# Fitting an antibody to a TfoX/Sxy family protein

Our target is a TfoX/Sxy family protein from Chitinophagaceae: MAFDEKMADRVRELIAPASANVEEKKIFGGLCFMVDDKMCVGVKADHIMLRIDPALTEGALEEEGCKPMVHGGKTMPGFVFVDNSALRTKKQLEHWVERALAYNKLASPSKKKTAAAPKKKAAAKKK

Our starting binder is an antibody Fv: VH: QVQLVQSGAEVKKPGASVKVSCKASGYTSTHGLINWMRQAPGQGLEWMGWIFTGTGKTTYADKFQGRVTFTLDTSISTAYMELSRLRSDDTAVYYCARDDLTTVAVTSPKWGQGTLVTVSS VL: DVVMTQSPLSLPVTLGQPASISCRSSQSLDNGYGVDLLHWYLQKPGQSPQLLIYLAKHRAWGVPDRFSGSGSGTDFTLKISRVEAEDVGVYYCMQALYRPKTFGQGTKLEIK

The two are predicted to dock like this:
Amino acid sequence: MAFDEKMADRVRELIAPASANVEEKKIFGGLCFMVDDKMCVGVKADHIMLRIDPALTEGALEEEGCKPMVHGGKTMPGFVFVDNSALRTKKQLEHWVERALAYNKLASPSKKKTAAAPKKKAAAKKK
Amino acid sequence: QVQLVQSGAEVKKPGASVKVSCKASGYTSTHGLINWMRQAPGQGLEWMGWIFTGTGKTTYADKFQGRVTFTLDTSISTAYMELSRLRSDDTAVYYCARDDLTTVAVTSPKWGQGTLVTVSS
Amino acid sequence: DVVMTQSPLSLPVTLGQPASISCRSSQSLDNGYGVDLLHWYLQKPGQSPQLLIYLAKHRAWGVPDRFSGSGSGTDFTLKISRVEAEDVGVYYCMQALYRPKTFGQGTKLEIK
Repeated sequence: MAFDEKMADRVRELIAPASANVEEKKIFGGLCFMVDDKMCVGVKADHIMLRIDPALTEGALEEEGCKPMVHGGKTMPGFVFVDNSALRTKKQLEHWVERALAYNKLASPSKKKTAAAPKKKAAAKKK
Repeated sequence: QVQLVQSGAEVKKPGASVKVSCKASGYTSTHGLINWMRQAPGQGLEWMGWIFTGTGKTTYADKFQGRVTFTLDTSISTAYMELSRLRSDDTAVYYCARDDLTTVAVTSPKWGQGTLVTVSS
Repeated sequence: DVVMTQSPLSLPVTLGQPASISCRSSQSLDNGYGVDLLHWYLQKPGQSPQLLIYLAKHRAWGVPDRFSGSGSGTDFTLKISRVEAEDVGVYYCMQALYRPKTFGQGTKLEIK
């Protein structure tokens, strides 16, 4: 399974300064950035997946290159895919990654995380 | 500072139209939803719909479909709500509120100050 | 339309005492991943509504920590640990998952 490594580097540069607790996991056929033990951004071969504010998803879907996540025939508020073609510039990528980071601060797990989750600081420091 | 400033109170007769303005300031992004709500005197709040500031695409609550029109003038950062064929039960305070799609709403939730529209014979 | 039912509709409270407001939705407000699209607003006398609680449990910017939100699915609660004079007004819950977005009837909080 492959993901766009250059896009992953671009996303890593944006995420690393936002949190000291970033972990990268190879799951679901891509590279997933876990921020504060929560899925934040997933990098695939030709698009990225983002967790954004569920109440603002309808508006996000009006933007160029943004598509809904559909599960069992239903749109999933809070999850979007954005084509790499809409992420060519730094500003375009910042636009989406910053929204995912903003929501990540609210996206608390339902379970307590009192035991420290492993940190993968080496992966978060790639520039 | 983020602010939404609405136009002043209006008095209208049944059958007329009203156009309420909502001027946004302090926002750095064109990616937002301007929601419109109303509140009849002594009553609760009612959502009328929204307009996406990026494209001008609108969503209207079914109750208002065919009578309400949302528009934008992006050159002056202003949204408009026009309600036609006014009835006495359209008497209410009308509010705009912006959801900033570049953050989460919890960080900068702003409603306009409200616009009283009175419809009387 | 999703019906939002608040209880009580009138809530007289002695200063310094706790207050609790219930909001029930006719449909689950869970987005399928444990996030409930339910907000709480306060409308102080003569003012526009202001956001208190976002996504059921997150205090908005500048909201004192004596306010808290809880609940999930169809049942939600707003709590004030110690009521102050500035807390007077009408409290609304609102669901943001379904169109049209709908509000509860409001709960008027007053000081005894």

H: and L: mark the heavy and light chains, and target residues have no prefix. Numbering is sequential along each chain.

The site centres on a helical stretch of the target, where Pro54, Ala55, Leu56 and Gly59 lie among the acidic Asp53, Glu58, Glu62 and Glu63. The antibody also reaches a second helix, spanning His95 to Leu106, and a loop around Pro77.

All structures and binding effects here are computed, not measured, and reflect how a structure prediction model judges the interface. We compare each variant with the best design so far, the parent sequence.

## The central helix and its flanks

We begin with H:Trp50Lys and L:Tyr33Val, which rank far worse. In the parent sequence, the tryptophan grazes Glu58, and the tyrosine lies against Met76 and Phe79. The model cannot place the variant reliably, so we have no new contacts to read. Losing aromatic surface may outweigh any attraction between lysine and the target's acids.

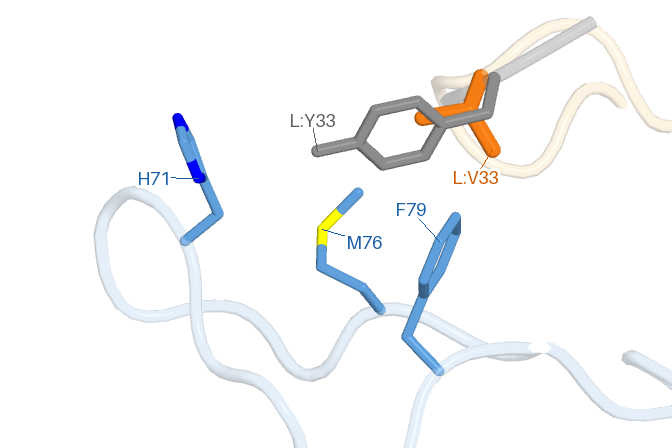
L:Tyr33Val is overlaid on the parent pose near His71, Met76 and Phe79, with the old side chain gray, the new one orange and target residues blue. Here and below, any dashes link polar atoms that lie close in one sampled model; the text follows the consensus of the predictions, so the two can differ.

H:Leu101Ile with L:Leu37Val is a large predicted loss. H:Leu101 normally covers Leu56 and Gly59 and makes a backbone hydrogen bond to Arg99, while L:Leu37 meets Pro54 and Ala55. The variant's placement is uncertain. Both replacements branch closer to the backbone, so shape may matter as much as hydrophobicity.

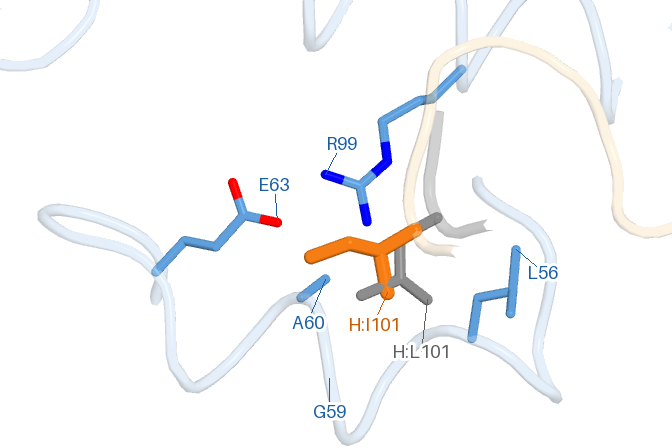
H:Leu101Ile appears with Leu56, Gly59, Ala60, Glu63 and Arg99.

Next come H:Asp99Leu and L:His58Tyr, predicted to destabilize the complex severely. The aspartate rests against Leu56, and the histidine touches Leu106 and hydrogen-bonds to its backbone. No dependable arrangement emerges for the variant. Perhaps the aspartate supports its loop, or tyrosine is too long to preserve the bond.

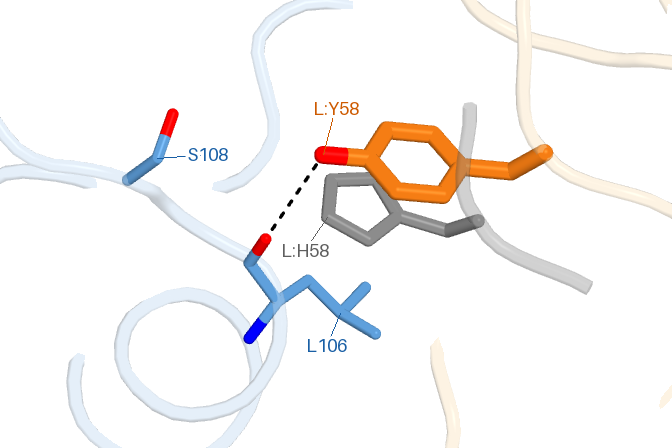
L:His58Tyr is shown beside Leu106 and Ser108.

With L:Tyr33Ala and L:Lys101Ser, the antibody is much less likely to bind, by the model. Alanine removes the ring that covers Met76 and Phe79, and serine removes a positive charge at the edge of Glu58. Either could matter, but we have no trustworthy structure to check.

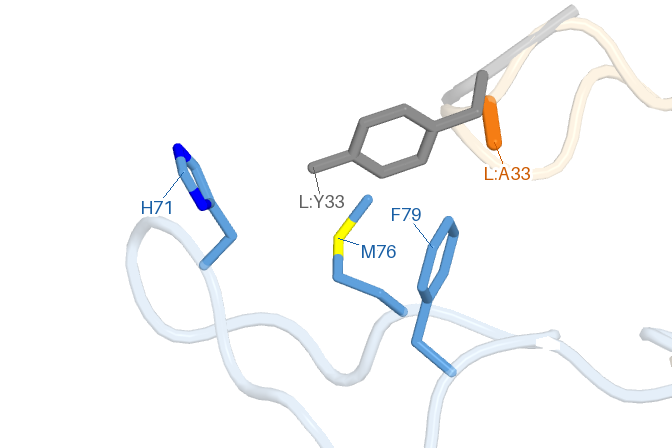
L:Tyr33Ala is overlaid on the parent pose near His71, Met76 and Phe79.

Combining H:Leu33Gly, H:Asp100Glu and H:Leu101Ile ranks far worse. Glycine deletes the side chain resting on Gly59, while the other mutations alter residues beside Leu56, which H:Asp100 only brushes. The new pose is unresolved. H:Leu101Ile now features in two predicted losses, though never alone.

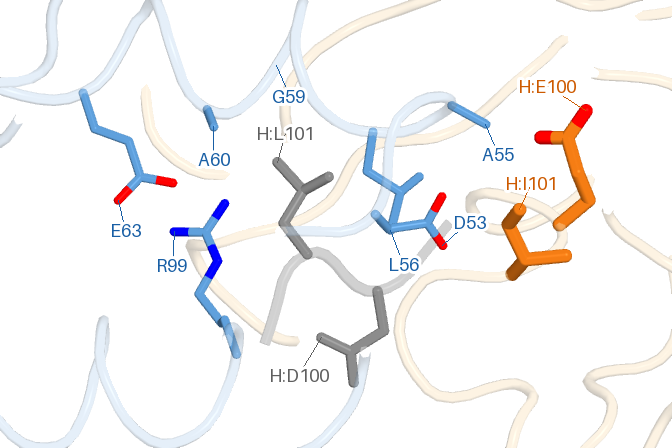
H:Leu101Ile and H:Asp100Glu are overlaid on the parent pose around Leu56, Gly59 and Arg99.

H:Leu33Phe plus H:Phe52Leu is expected to give a much weaker binder. Originally the leucine meets Gly59 and the phenylalanine meets Glu62; after the swap, neither can be placed with confidence. Glycine lets a partner approach the helix closely, and a larger ring may crowd that approach.

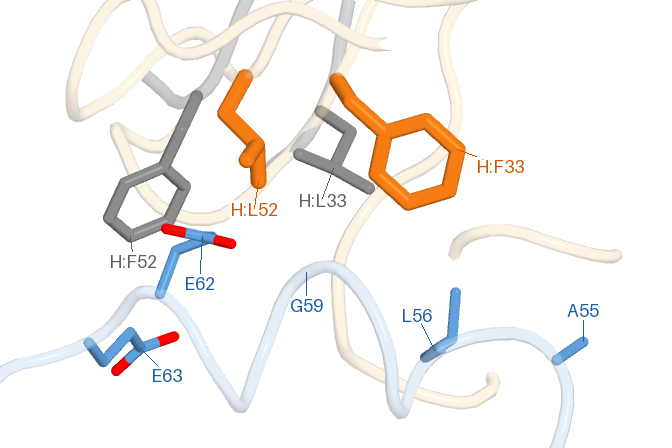
H:Phe52Leu and H:Leu33Phe appear near Gly59, Glu62 and Glu63.

H:Lys57Asn, H:Thr103Val and L:His58Ile bring a steep predicted loss. Asparagine cannot keep the lysine's salt bridge to Glu62, nor can the isoleucine side chain hydrogen-bond to Leu106. H:Thr103 only skims Leu56. Lost polar pairings are a plausible cause, although the variant's geometry is uncertain.

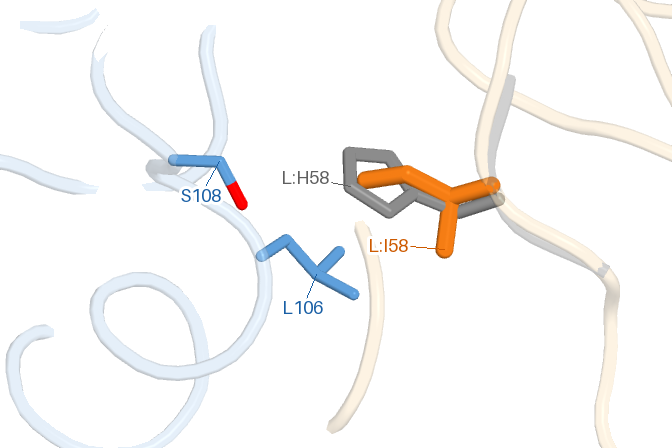
L:His58Ile is overlaid on the parent pose beside Leu106 and Ser108.

## The Pro77 loop and Glu58

Now take H:Ile34Val with L:Leu97Phe. This variant ranks better and becomes the parent sequence. Where leucine hardly reaches Pro77, phenylalanine lies against both Pro77 and Lys74. Aromatic faces suit proline rings, making this the likelier contributor, since H:34 has no stable target contact in either form.

Elsewhere, H:Trp50 gains a hydrogen bond to Glu58, H:Leu33 reaches Glu58, and L:Leu37 reaches Pro77. In exchange, H:His31 leaves Glu63, H:Val104 leaves Tyr103, and L:His58 loses its hydrogen bond.

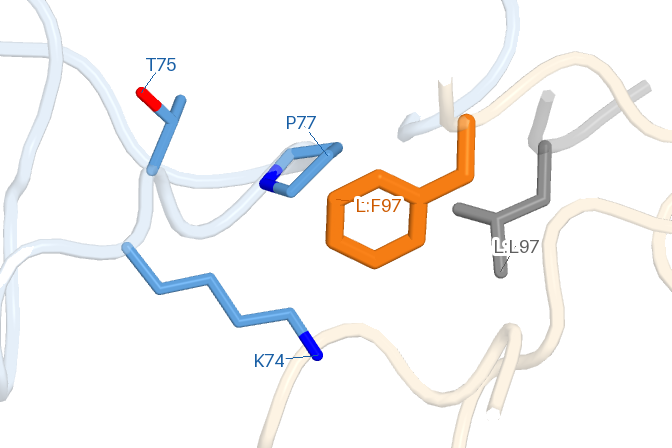
L:Leu97Phe is shown with Lys74, Thr75 and Pro77.

H:Trp50His, L:Asp30Ala and L:Tyr98Asp are predicted to destabilize this complex greatly. Histidine still touches Glu58 but loses tryptophan's hydrogen bond to it and its contact with Glu62. The hydrogen bond from L:Tyr98 to Lys74 disappears, and L:Phe97 slips off Pro77. L:30 makes no lasting contact either way, so suspicion falls on the other two mutations.

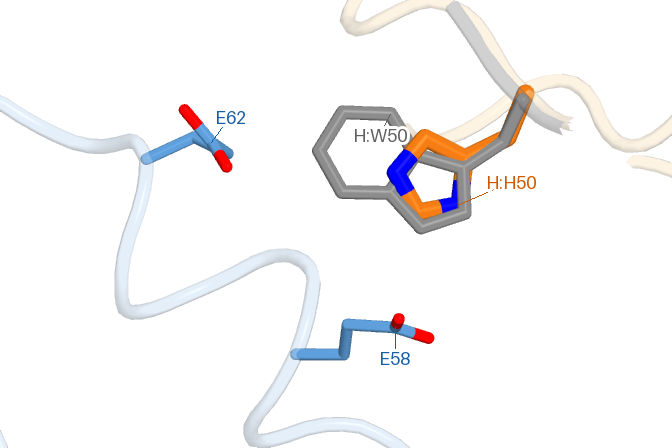
H:Trp50His appears with Glu58 and Glu62.

The model finds H:Phe52Leu with L:Leu37Trp far less likely to bind. The original residues sit against Glu62 and against Pro54 and Pro77, respectively, and the variant has no reliable pose. Tryptophan may be too bulky beside the prolines, though losing the ring over Glu62 could also be responsible.

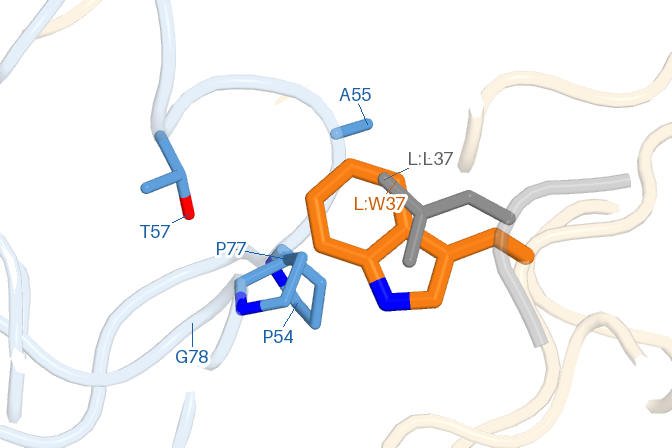
L:Leu37Trp is drawn near Pro54, Ala55 and Pro77.

## The helix from His95 to Leu106

Together, H:His31Tyr, H:Thr103Pro, L:Tyr33Glu and L:Asp36Ser give a predicted gain, and all four carry forward. H:Tyr31 reaches Glu63 and His95, which the histidine no longer holds. Proline settles against Asp53, Ala102 and Tyr103, where threonine only grazes Leu56 and Ala102; its ring may also stiffen the loop. H:Leu101 gains contact with Arg99. L:Glu33 keeps Phe79 but gives up Met76, and L:36 remains out of steady contact. We cannot separate their contributions.

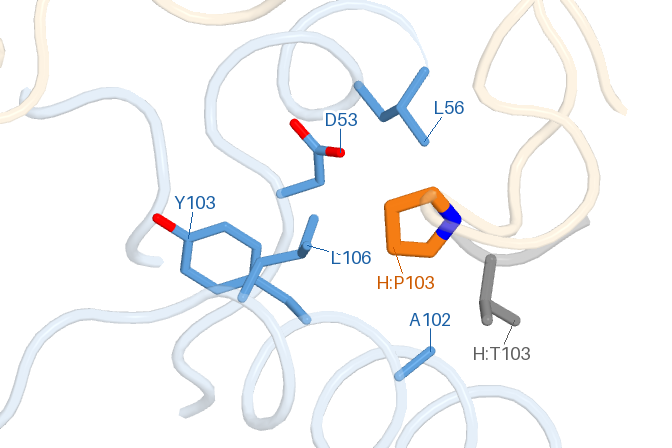
H:Thr103Pro appears near Asp53, Ala102 and Tyr103, with the old binder overlaid on the new pose.

H:Gly32Ala, H:Pro103Thr, L:Ser36Asn and L:Phe97Leu rank far worse. Threonine trades proline's close fit for faint contact with Asp53 and Leu56, although L:Leu97 still meets Pro77. Neither H:32 nor L:36 engages the target. H:Leu101 regains its starting contacts, but H:Leu33 leaves Glu58, H:Trp50 loses its hydrogen bond, and H:Asp99 leaves Leu56. The two reversions may therefore alter how the whole antibody sits.

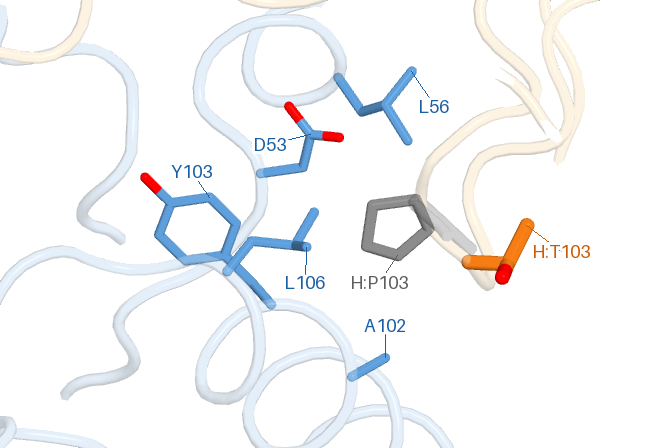
H:Pro103Thr is shown near Asp53, Leu56, Ala102 and Tyr103.

## Around Ala55, Glu58 and Gly59

With H:Tyr31Ile, H:Leu33Asn and L:Gly32Ser, we expect a much weaker binder. In the parent sequence, the tyrosine meets Glu63 and His95, the leucine covers Glu58 and Gly59, and the glycine brushes Met76. The new contacts cannot be resolved, but polar asparagine may be a poor substitute for leucine against this helix.

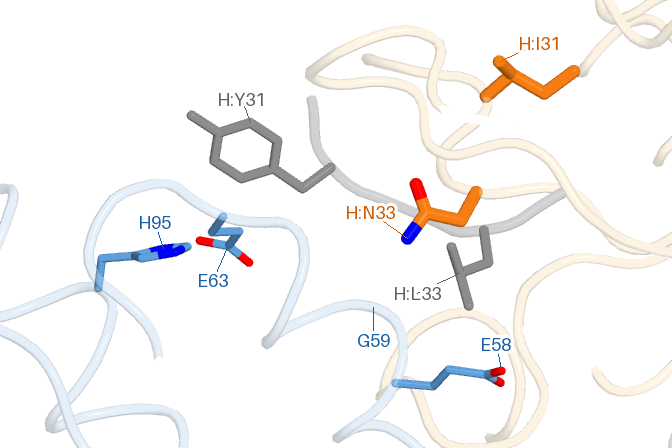
H:Leu33Asn and H:Tyr31Ile are overlaid on the parent pose near Glu58, Gly59, Glu63 and His95.

H:Ser108Gly, L:Lys57Ser and L:Ala96Leu are predicted to stabilize the complex, and they join the parent sequence. Leucine reaches Ala55, which alanine does not, plausibly filling a gap beside that methyl group. L:57 gives up a marginal contact with the target's Ser108, H:108 has no steady contact before or after, and H:Val106 regains Leu106. The leucine offers the simplest explanation, but it is not tested alone.

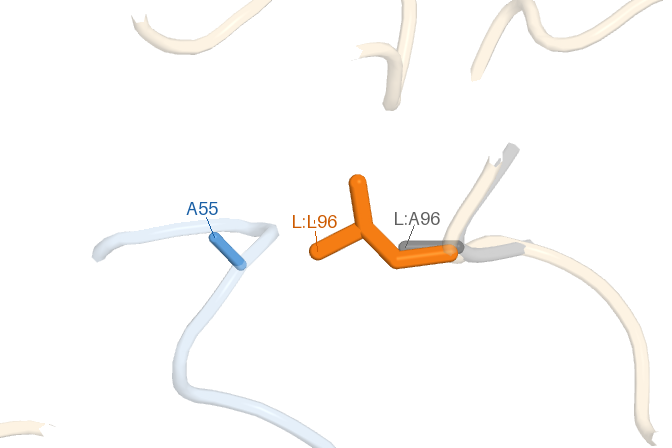
L:Ala96Leu is shown beside Ala55.

H:Leu33Lys with L:Arg99Lys produces a large predicted loss. The leucine lies over Glu58 and Gly59, and the arginine forms a salt bridge with Glu58. The variant cannot be positioned confidently. Burying a charge at H:33 may be costly, and lysine at L:99 may miss arginine's reach and hydrogen-bonding geometry.

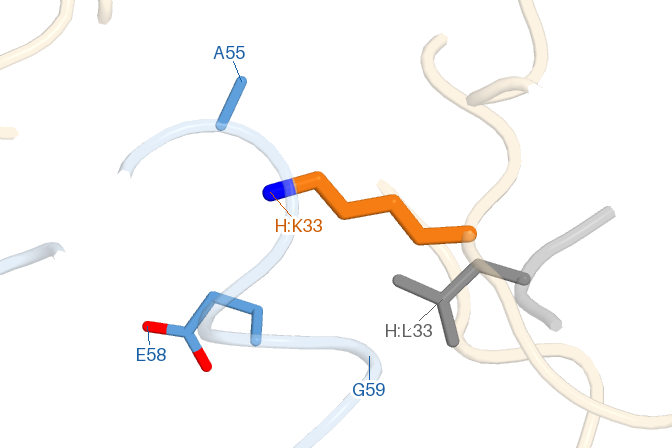
H:Leu33Lys appears with Ala55, Glu58 and Gly59.

## The interface as a whole

The best design ranks far better than the start. It carries H:His31Tyr, H:Ile34Val, H:Thr103Pro, H:Ser108Gly, L:Tyr33Glu, L:Asp36Ser, L:Lys57Ser, L:Ala96Leu and L:Leu97Phe.

Here is its sequence: VH: QVQLVQSGAEVKKPGASVKVSCKASGYTSTYGLVNWMRQAPGQGLEWMGWIFTGTGKTTYADKFQGRVTFTLDTSISTAYMELSRLRSDDTAVYYCARDDLTPVAVTGPKWGQGTLVTVSS VL: DVVMTQSPLSLPVTLGQPASISCRSSQSLDNGEGVSLLHWYLQKPGQSPQLLIYLASHRAWGVPDRFSGSGSGTDFTLKISRVEAEDVGVYYCMQLFYRPKTFGQGTKLEIK

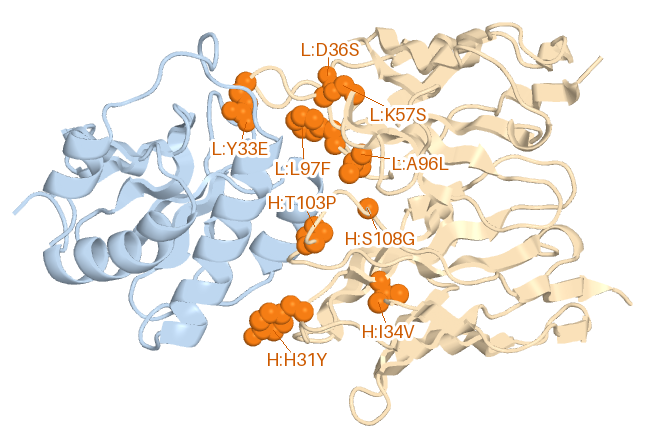
The final complex shows the target in pale blue, the binder in pale orange and the mutated side chains as orange spheres.

So what does this target want? Since mutations always arrive in groups, our answers for individual positions are inferences.

The predictions favor a fitted hydrophobic centre: leucines at H:33 over Gly59, L:37 against Pro54 and Pro77, and L:96 against Ala55. Around it, they favor aromatics: H:Tyr31, H:Trp50 and H:Phe52 along the glutamates, and L:Phe97 on Pro77. They also favor keeping H:Leu101 and H:Pro103, although neither makes a steady contact in the final model.

The target's charges find specific partners in that model. Glu58 pairs with L:Arg99 and L:Lys101 and accepts a hydrogen bond from H:Trp50. Glu62 pairs with H:Lys57, Arg51 pairs with L:Glu33, and Asp53 hydrogen-bonds to L:Tyr54.

The predictions disfavor combinations that remove the partners of Glu58 or Glu62, replace H:Leu33, resize L:Leu37, put a small aliphatic residue at L:33, or displace L:His58 from Leu106. Even on this acidic surface, they give no support to trading a fitted hydrophobic side chain for lysine.